Designing a minibinder for a Pseudomonas DUF6252 family protein

The target is a DUF6252 family protein from Pseudomonas: MDLHSTQLSAAKSLANTTRAHINRNGTGFDYSPNWYGSALNDELIMFVSRRIDKGEPPFPIDYDEINFTFQKGLKVGTYPLGEGRSEAVLRYRSTLHGIWPEELTASLGSITITQFEVINGDYTIVANFEFSGGFEDPNNDGGTVNIDVTQGTVTISIAP

The starting binder is: SLKNLSSEEKIEILDDVVDEIIEEVAAGFDLEEIKNADPEEKEDYLYQMVIAVFGLVDVYLQFLEELGRGIILNKEEQIQYGKIIYEKLVEKVN

Structure prediction before any mutation:
Amino acid sequence: MDLHSTQLSAAKSLANTTRAHINRNGTGFDYSPNWYGSALNDELIMFVSRRIDKGEPPFPIDYDEINFTFQKGLKVGTYPLGEGRSEAVLRYRSTLHGIWPEELTASLGSITITQFEVINGDYTIVANFEFSGGFEDPNNDGGTVNIDVTQGTVTISIAP
Amino acid sequence: SLKNLSSEEKIEILDDVVDEIIEEVAAGFDLEEIKNADPEEKEDYLYQMVIAVFGLVDVYLQFLEELGRGIILNKEEQIQYGKIIYEKLVEKVN
């Protein structure tokens, strides 16, 4: 759908995948999302994957997600992540650990894009990635959360 | 500033966006099938629709954040907003 010059869509799982291993403060788990969404305009492409825990109707209460934001027209290659980098920005977000969401923008890492194509208006992006960072625990004053995301793979297919 | 908004103000800003997203998501479902489903099956369909609508609303908010205009919802706000979305979707299938 087109909303104020932004194209929004929920992506079907058949063409989209994201996988990673996530370590949060020393506790590791595999990230295998069950929902995908995207937003894009003439400058940016955003792709979001979510691992949604089944909640009570009407609403999923808990999830985590990996967000990919790309400039349009990137070439195949390896892009550093972190402060001052704008070609690709990766974020991890979680509602699993308290009332306030945890949000990390990658402060270290890289994404290696192996395919970045536009075919008949459809975007196809294939990459592998890893990133990390830390933040003050929004749900525990004085606490710190460290996130390490490794073995990341993503296949993105966004149709108009 | 949008960052200092009350929960009600956040919902008011999002209301038009939500209605447009609801129409788009609902078009992907067979509303007559849902209207005729038994109560447990209907509730599962409504849950899927809420997940899709809320997910797209949140993707749009994150996209606005990249453009310098973001809104963050805590769990209580997400629950309140989910109930609003659910009520709107119940109207579409009944």

All structures and binding changes here are computed predictions, not observations.

1. Would changing binder valine 50 to leucine, leucine 56 to asparagine and asparagine 74 to methionine leave binding unaffected? The originals touch target Phe59, Ser9/Ala10 and Ile99/Trp100, respectively. No, predicted binding drops sharply. Leu50 gains contacts, but Met74 keeps only target Trp100 and Asn56 merely grazes its patch, which may need a nonpolar partner. The starting binder remains the template, the design each round builds on until one improves it.

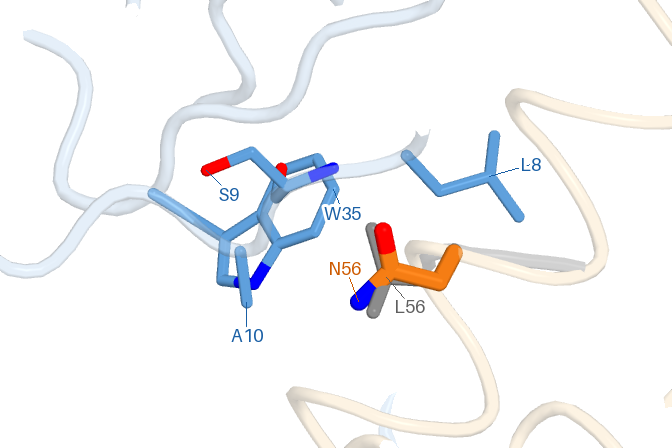
Leucine 56 to asparagine, with the old side chain gray, the new orange, and target Leu8, Ser9, Ala10 and Trp35 blue. The close-ups each come from a single predicted structure, whose polar contacts are dashed; the text goes by what most predictions agree on, which may be fewer bonds.

2. Are glutamate 66 to aspartate, isoleucine 72 to glutamate and lysine 75 to leucine likely to hurt the interaction? Glu66 and Lys75 form salt bridges with target Arg91 and Asp62, and Ile72 touches target Pro101. Yes, they are predicted to hurt. Asp66 keeps its bridge, but Glu72 disengages and Leu75 trades its polar bonds for packing on target Ile99 and Trp100, perhaps a poor exchange.

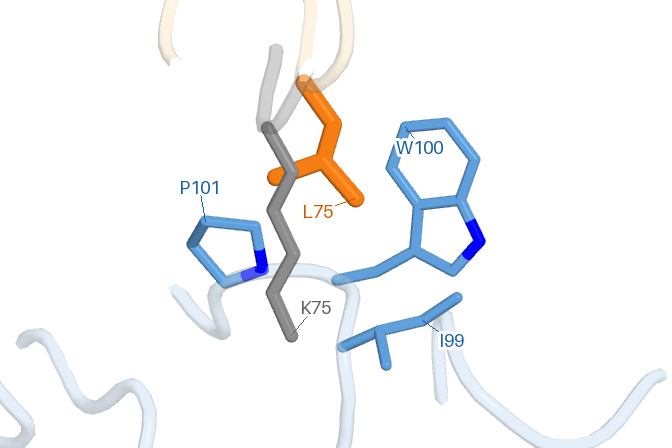
Lysine 75 to leucine near target Ile99, Trp100 and Pro101, with the old binder overlaid on the new pose.

3. Is a variant with glycine 55 to serine, phenylalanine 63 to leucine, asparagine 74 to serine and glutamine 78 to lysine worse than the template? Phe63 nestles among target Ala39, Leu40, Leu44 and Met46, while Gln78 touches target Phe59. Yes, its computed binding is worse. Ser55 hydrogen-bonds to target Arg50, but Leu63 loses target Leu40, and Ser74 and Lys78 contribute little contact. Reduced packing may outweigh the new bond.

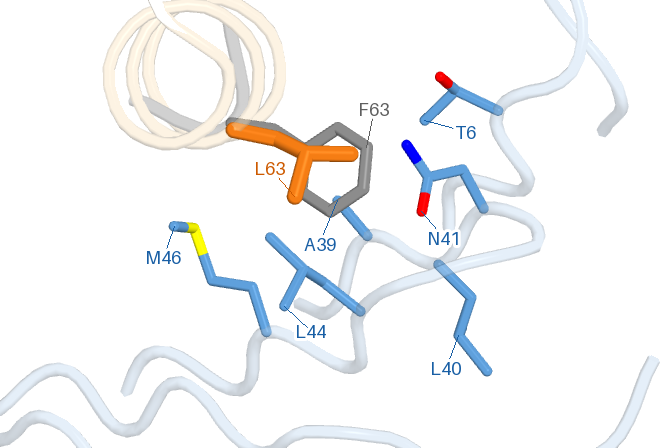
Phenylalanine 63 to leucine among target Ala39, Leu40, Leu44 and Met46.

4. What are valine 17 to lysine, glutamate 20 to leucine and isoleucine 51 to alanine likely to do? The first two lie by target Leu3, and Ile51 rests on target Pro60. They are predicted to diminish binding greatly. Leu20 keeps its contact, but Ala51 loses Pro60 and the binder's first helix releases target Met1, so poorer nonpolar packing is a plausible cause.

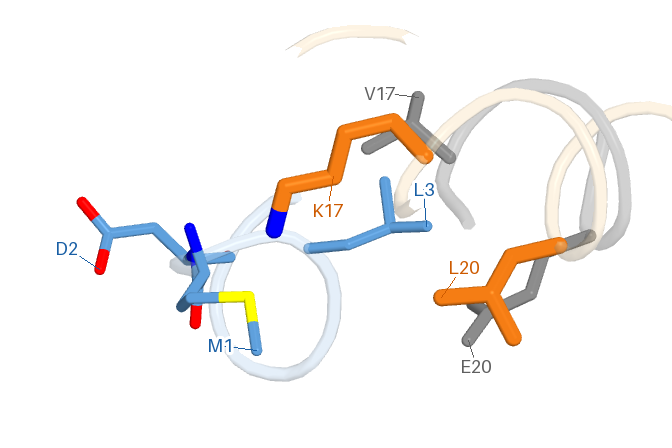
Glutamate 20 to leucine and valine 17 to lysine beside target Met1, Asp2 and Leu3.

5. With tyrosine 47 to alanine, valine 50 to leucine and glutamate 66 to glycine, would the binder hold more firmly? Tyr47 lies along the target's Lys54–Pro60 loop, Val50 touches that loop, and Glu66 pairs with target Arg91. No, the modelled hold is weaker. Leu50 adds target Pro57, probably too little compensation when Ala47 and Gly66 both lose contact.

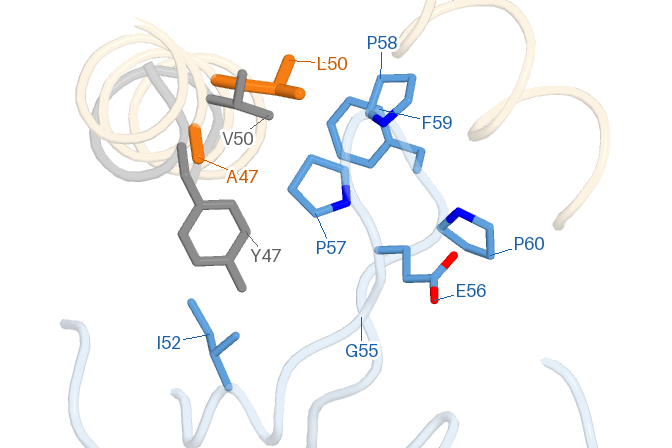
Tyrosine 47 to alanine and valine 50 to leucine by target Pro57, Pro58, Phe59 and Pro60.

6. Is it true that isoleucine 51 to valine, tyrosine 60 to histidine and glycine 82 to leucine would leave binding unaffected? Ile51 touches target Pro60, Tyr60 meets target Leu3, Thr6 and Leu8, and Gly82 scarcely reaches the target. No, predicted binding rises, and this becomes the template. Val51 loosens, His60 swaps target Thr6 for Met1, and Leu82 covers target Phe59, Pro60 and Ile61. That added hydrophobic packing may help, though no substitution is tested alone.

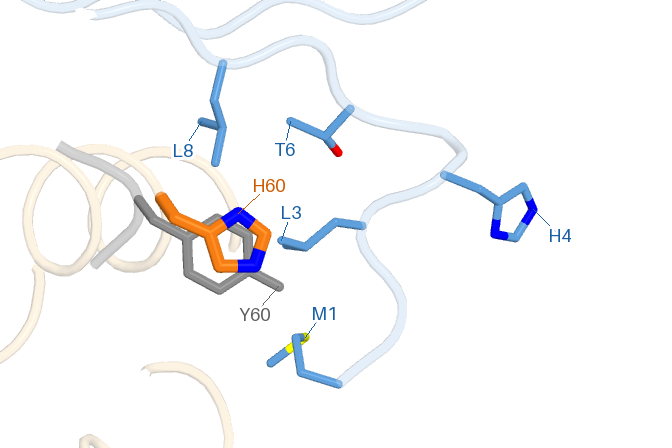
Tyrosine 60 to histidine near target Met1, Leu3, Thr6 and Leu8.

7. Should we expect leucine 56 to glutamate, phenylalanine 63 to tyrosine and leucine 82 to phenylalanine to hurt? The originals cover target Ser9/Ala10, the Leu44 patch and Phe59–Ile61, respectively. Yes, predicted binding suffers badly, and the binder shifts. Phe82 keeps its partners, but Glu56 nearly disengages, and Tyr63 hydrogen-bonds to target Asn41 while losing Leu40 and Leu44. Added polarity probably suits neither site.

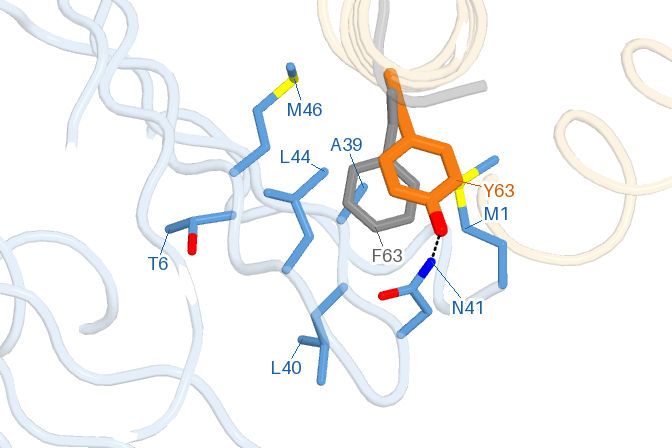
Phenylalanine 63 to tyrosine among target Ala39, Asn41, Leu44 and Met46.

8. Is binding worse with tyrosine 47 to phenylalanine, glutamine 62 to methionine, phenylalanine 63 to leucine and leucine 64 to alanine? Tyr47 hydrogen-bonds to the target's Gly55 backbone, and Gln62 to target Glu65 and Asn67. Yes, it is predicted to be far worse. Those bonds vanish, Leu63 loses target Thr6 and Ala64 loses target Met1. Met62's packing on target Val48 and Arg93 apparently cannot compensate.

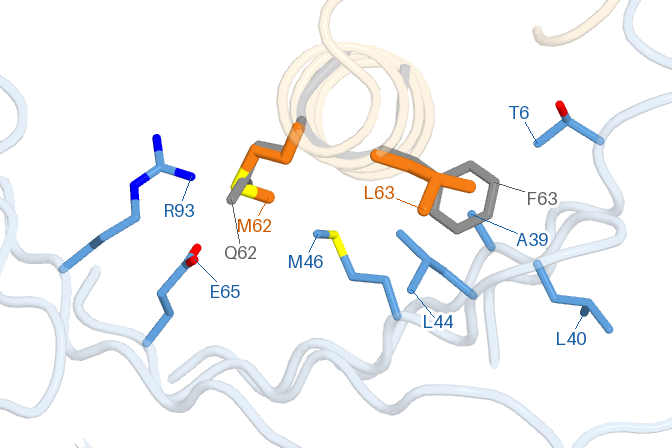
Phenylalanine 63 to leucine and glutamine 62 to methionine near target Leu44, Met46, Glu65 and Arg93.

9. What might glutamine 62 to arginine, glycine 70 to proline and isoleucine 72 to proline do? Gln62 bonds to target Glu65 and Asn67; in the binder's loop, Gly70 is free and Ile72 touches target Pro101 and Glu103. They are expected to diminish binding. Neither proline engages, and Arg62 forfeits the hydrogen bonds while approaching the target's likewise positive Arg93, possibly a double cost.

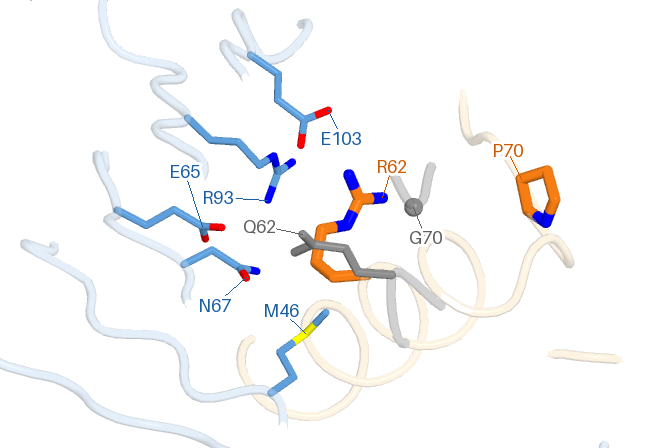
Glutamine 62 to arginine and glycine 70 to proline with target Glu65, Asn67 and Arg93.

10. Given aspartate 16 to arginine, glutamate 20 to isoleucine and valine 50 to isoleucine, would the binder grip more firmly? Asp16 has no steady partner, Glu20 touches target Leu3, and Val50 grazes target Ile61. No, the predicted grip weakens. Arg16 stays free, Ile20 keeps Leu3 and Ile50 gains target Pro60, so these local contacts do not explain the decline.

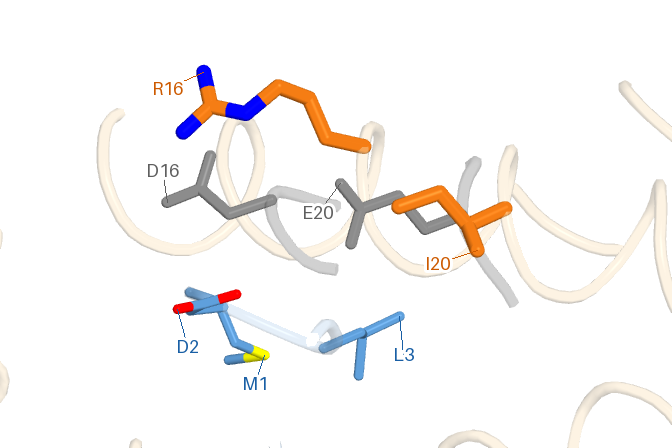
Glutamate 20 to isoleucine and aspartate 16 to arginine with target Met1, Asp2 and Leu3.

11. Would valine 17 to isoleucine, glutamate 24 to histidine, aspartate 58 to glutamate and tyrosine 86 to arginine leave binding unchanged? Asp58 bridges target Arg50 and Arg93, and Tyr86 rests on target Pro58 and Phe59. No, computed binding drops. Glu58 bonds to target Tyr63 but loses the Arg93 bridge, and Arg86 disengages. The shorter acid may fit better between the target's arginines.

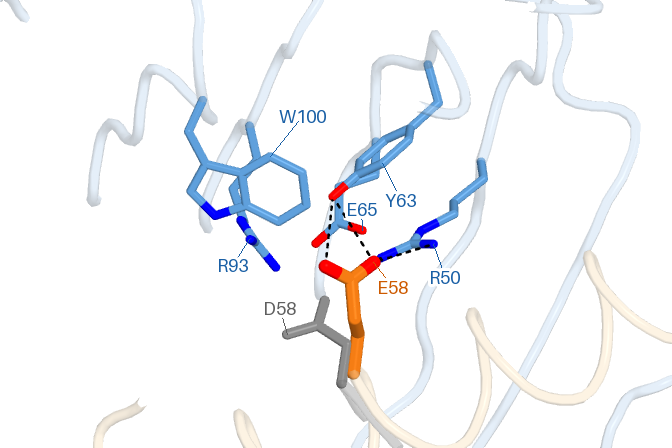
Aspartate 58 to glutamate near target Arg50, Tyr63 and Arg93.

12. Are glutamate 24 to serine, tyrosine 47 to leucine, glutamate 66 to alanine and leucine 67 to phenylalanine likely to hurt? Both glutamates make only glancing contact, Tyr47 holds the target's Lys54–Pro58 stretch, and Leu67 touches target Thr69 and Val89. Yes, the predicted interaction weakens. Phe67 moves to target Met1, Asn41 and Leu44, while Leu47 retains only target Pro58, plausibly for want of tyrosine's ring and hydroxyl.

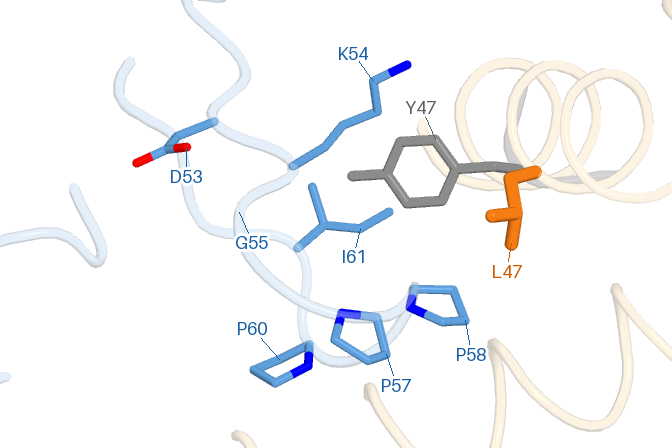
Tyrosine 47 to leucine beside target Lys54, Gly55, Pro57 and Pro58.

13. Does a variant with valine 59 to asparagine, phenylalanine 63 to leucine and leucine 64 to phenylalanine bind worse than the template? The originals touch target Trp35/Ser38/Val48, the Leu44 patch and Met1, respectively. Yes, modelled binding is much worse. The binder shifts and all three lose contact, perhaps because polar Asn59 is costly to bury against the target's strands.

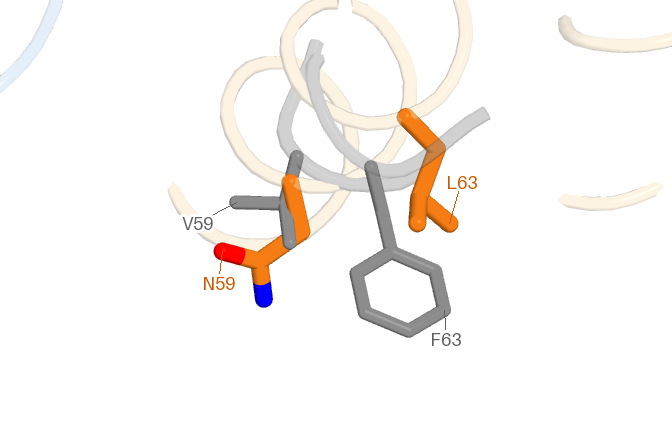
Phenylalanine 63 to leucine and valine 59 to asparagine, with the old binder overlaid on the new pose.

14. What is the likely effect of phenylalanine 63 to arginine, leucine 73 to phenylalanine, lysine 75 to glutamate and leucine 82 to isoleucine? Phe63 and Leu82 cover hydrophobic patches, and Lys75 pairs with target Asp62. Predicted binding falls steeply. In a shifted pose, Arg63 touches only target Met1, Ile82 keeps only target Phe59, and Glu75 lacks the salt bridge. The patch vacated by Phe63 probably disfavors charge.

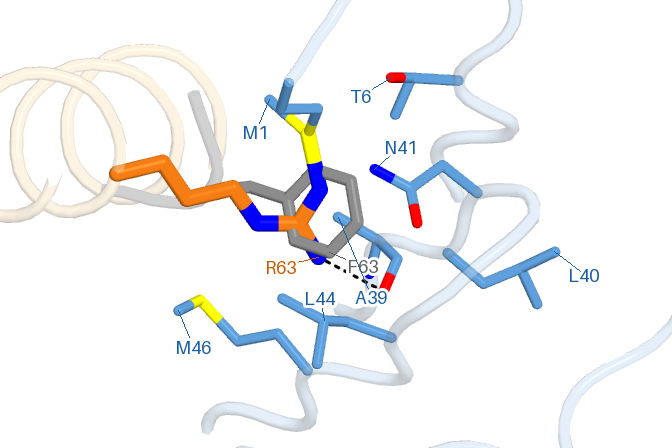
Phenylalanine 63 to arginine with target Met1, Leu40, Leu44 and Met46.

15. Would glutamate 20 to valine, glutamine 78 to methionine, leucine 82 to tryptophan and lysine 83 to glutamate give a firmer hold? Gln78 bonds to the target's Ile61 backbone, and Leu82 and Lys83 both touch target Phe59. No, the computed hold loosens. Met78 trades its bond for contact with target Ile99, and neither Trp82 nor Glu83 covers Phe59, which may explain the loss.

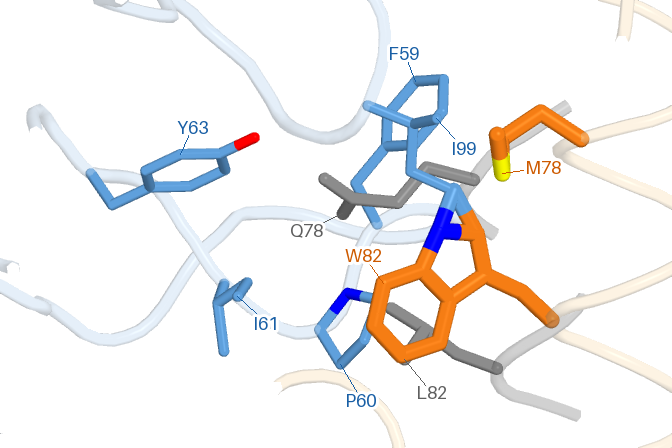
Leucine 82 to tryptophan and glutamine 78 to methionine near target Phe59, Pro60, Ile61 and Ile99.

16. Is binding unaffected by glutamate 20 to lysine, tyrosine 47 to isoleucine, valine 51 to leucine and glutamine 62 to tyrosine? Glu20 touches target Leu3, Val51 makes light contact, and Tyr47 and Gln62 supply hydrogen bonds. No, predicted binding declines. Leu51 packs against target Ile52, Lys54 and Ile61, but Lys20 disengages and those hydrogen bonds disappear, probably outweighing the gain.

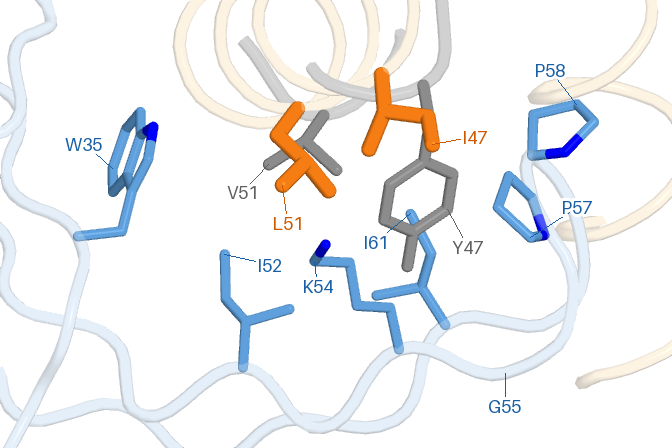
Tyrosine 47 to isoleucine and valine 51 to leucine by target Ile52, Lys54, Pro57 and Ile61.

17. Are phenylalanine 54 to tyrosine, valine 59 to isoleucine, glutamine 78 to arginine and tyrosine 81 to valine likely to hurt? The first three touch target Tyr63, Trp35/Ser38/Val48 and Ile61, respectively, and Tyr81 is free. No, they are predicted to help, and all are kept. Ile59 covers target Trp35, Gly37, Ala39 and Val48; Arg78 meets target Trp100 despite nearby Arg93; Tyr54 and Val81 add little contact. Fuller packing by Ile59 may contribute, though its effect is not isolated.

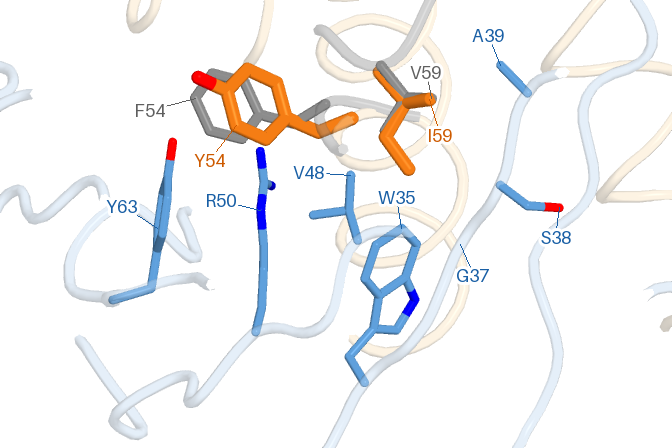
Valine 59 to isoleucine and phenylalanine 54 to tyrosine near target Trp35, Ala39, Val48 and Tyr63.

The best design overall combines rounds 6 and 17: SLKNLSSEEKIEILDDVVDEIIEEVAAGFDLEEIKNADPEEKEDYLYQMVVAVYGLVDIHLQFLEELGRGIILNKEERIQVLKIIYEKLVEKVN

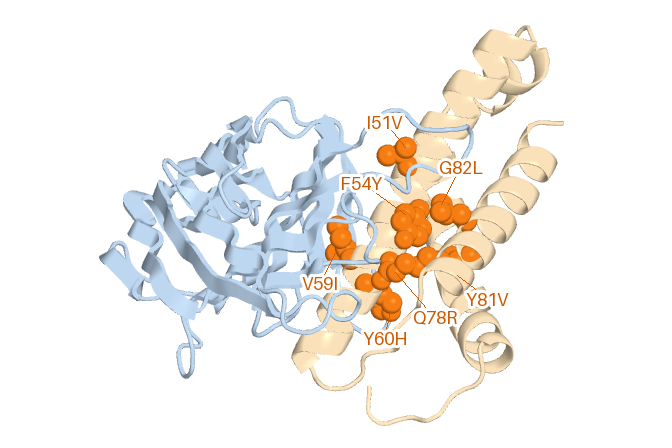
The final complex, with the target pale blue, the binder pale orange and side chains changed from the start as orange spheres.

The predictions favor a binder helix that lays nonpolar side chains across the target's strands: leucine at 56, isoleucine or valine at 59, and phenylalanine at 63. Beside these, they favor Asp58 between target Arg50 and Arg93, and Gln62 hydrogen-bonding to target Glu65 and Asn67. The target's Pro58–Pro60 loop appears best served by binder Tyr47, Leu82 and Tyr86.

Designs fare worse in the predictions with polar or charged residues at binder positions 56, 59 or 63, or with Tyr47 or Gln62 replaced. Contacts from binder Ile72 and Asn74 seem dispensable, since the best design lacks them. Because every round combines substitutions, each preference remains an inference.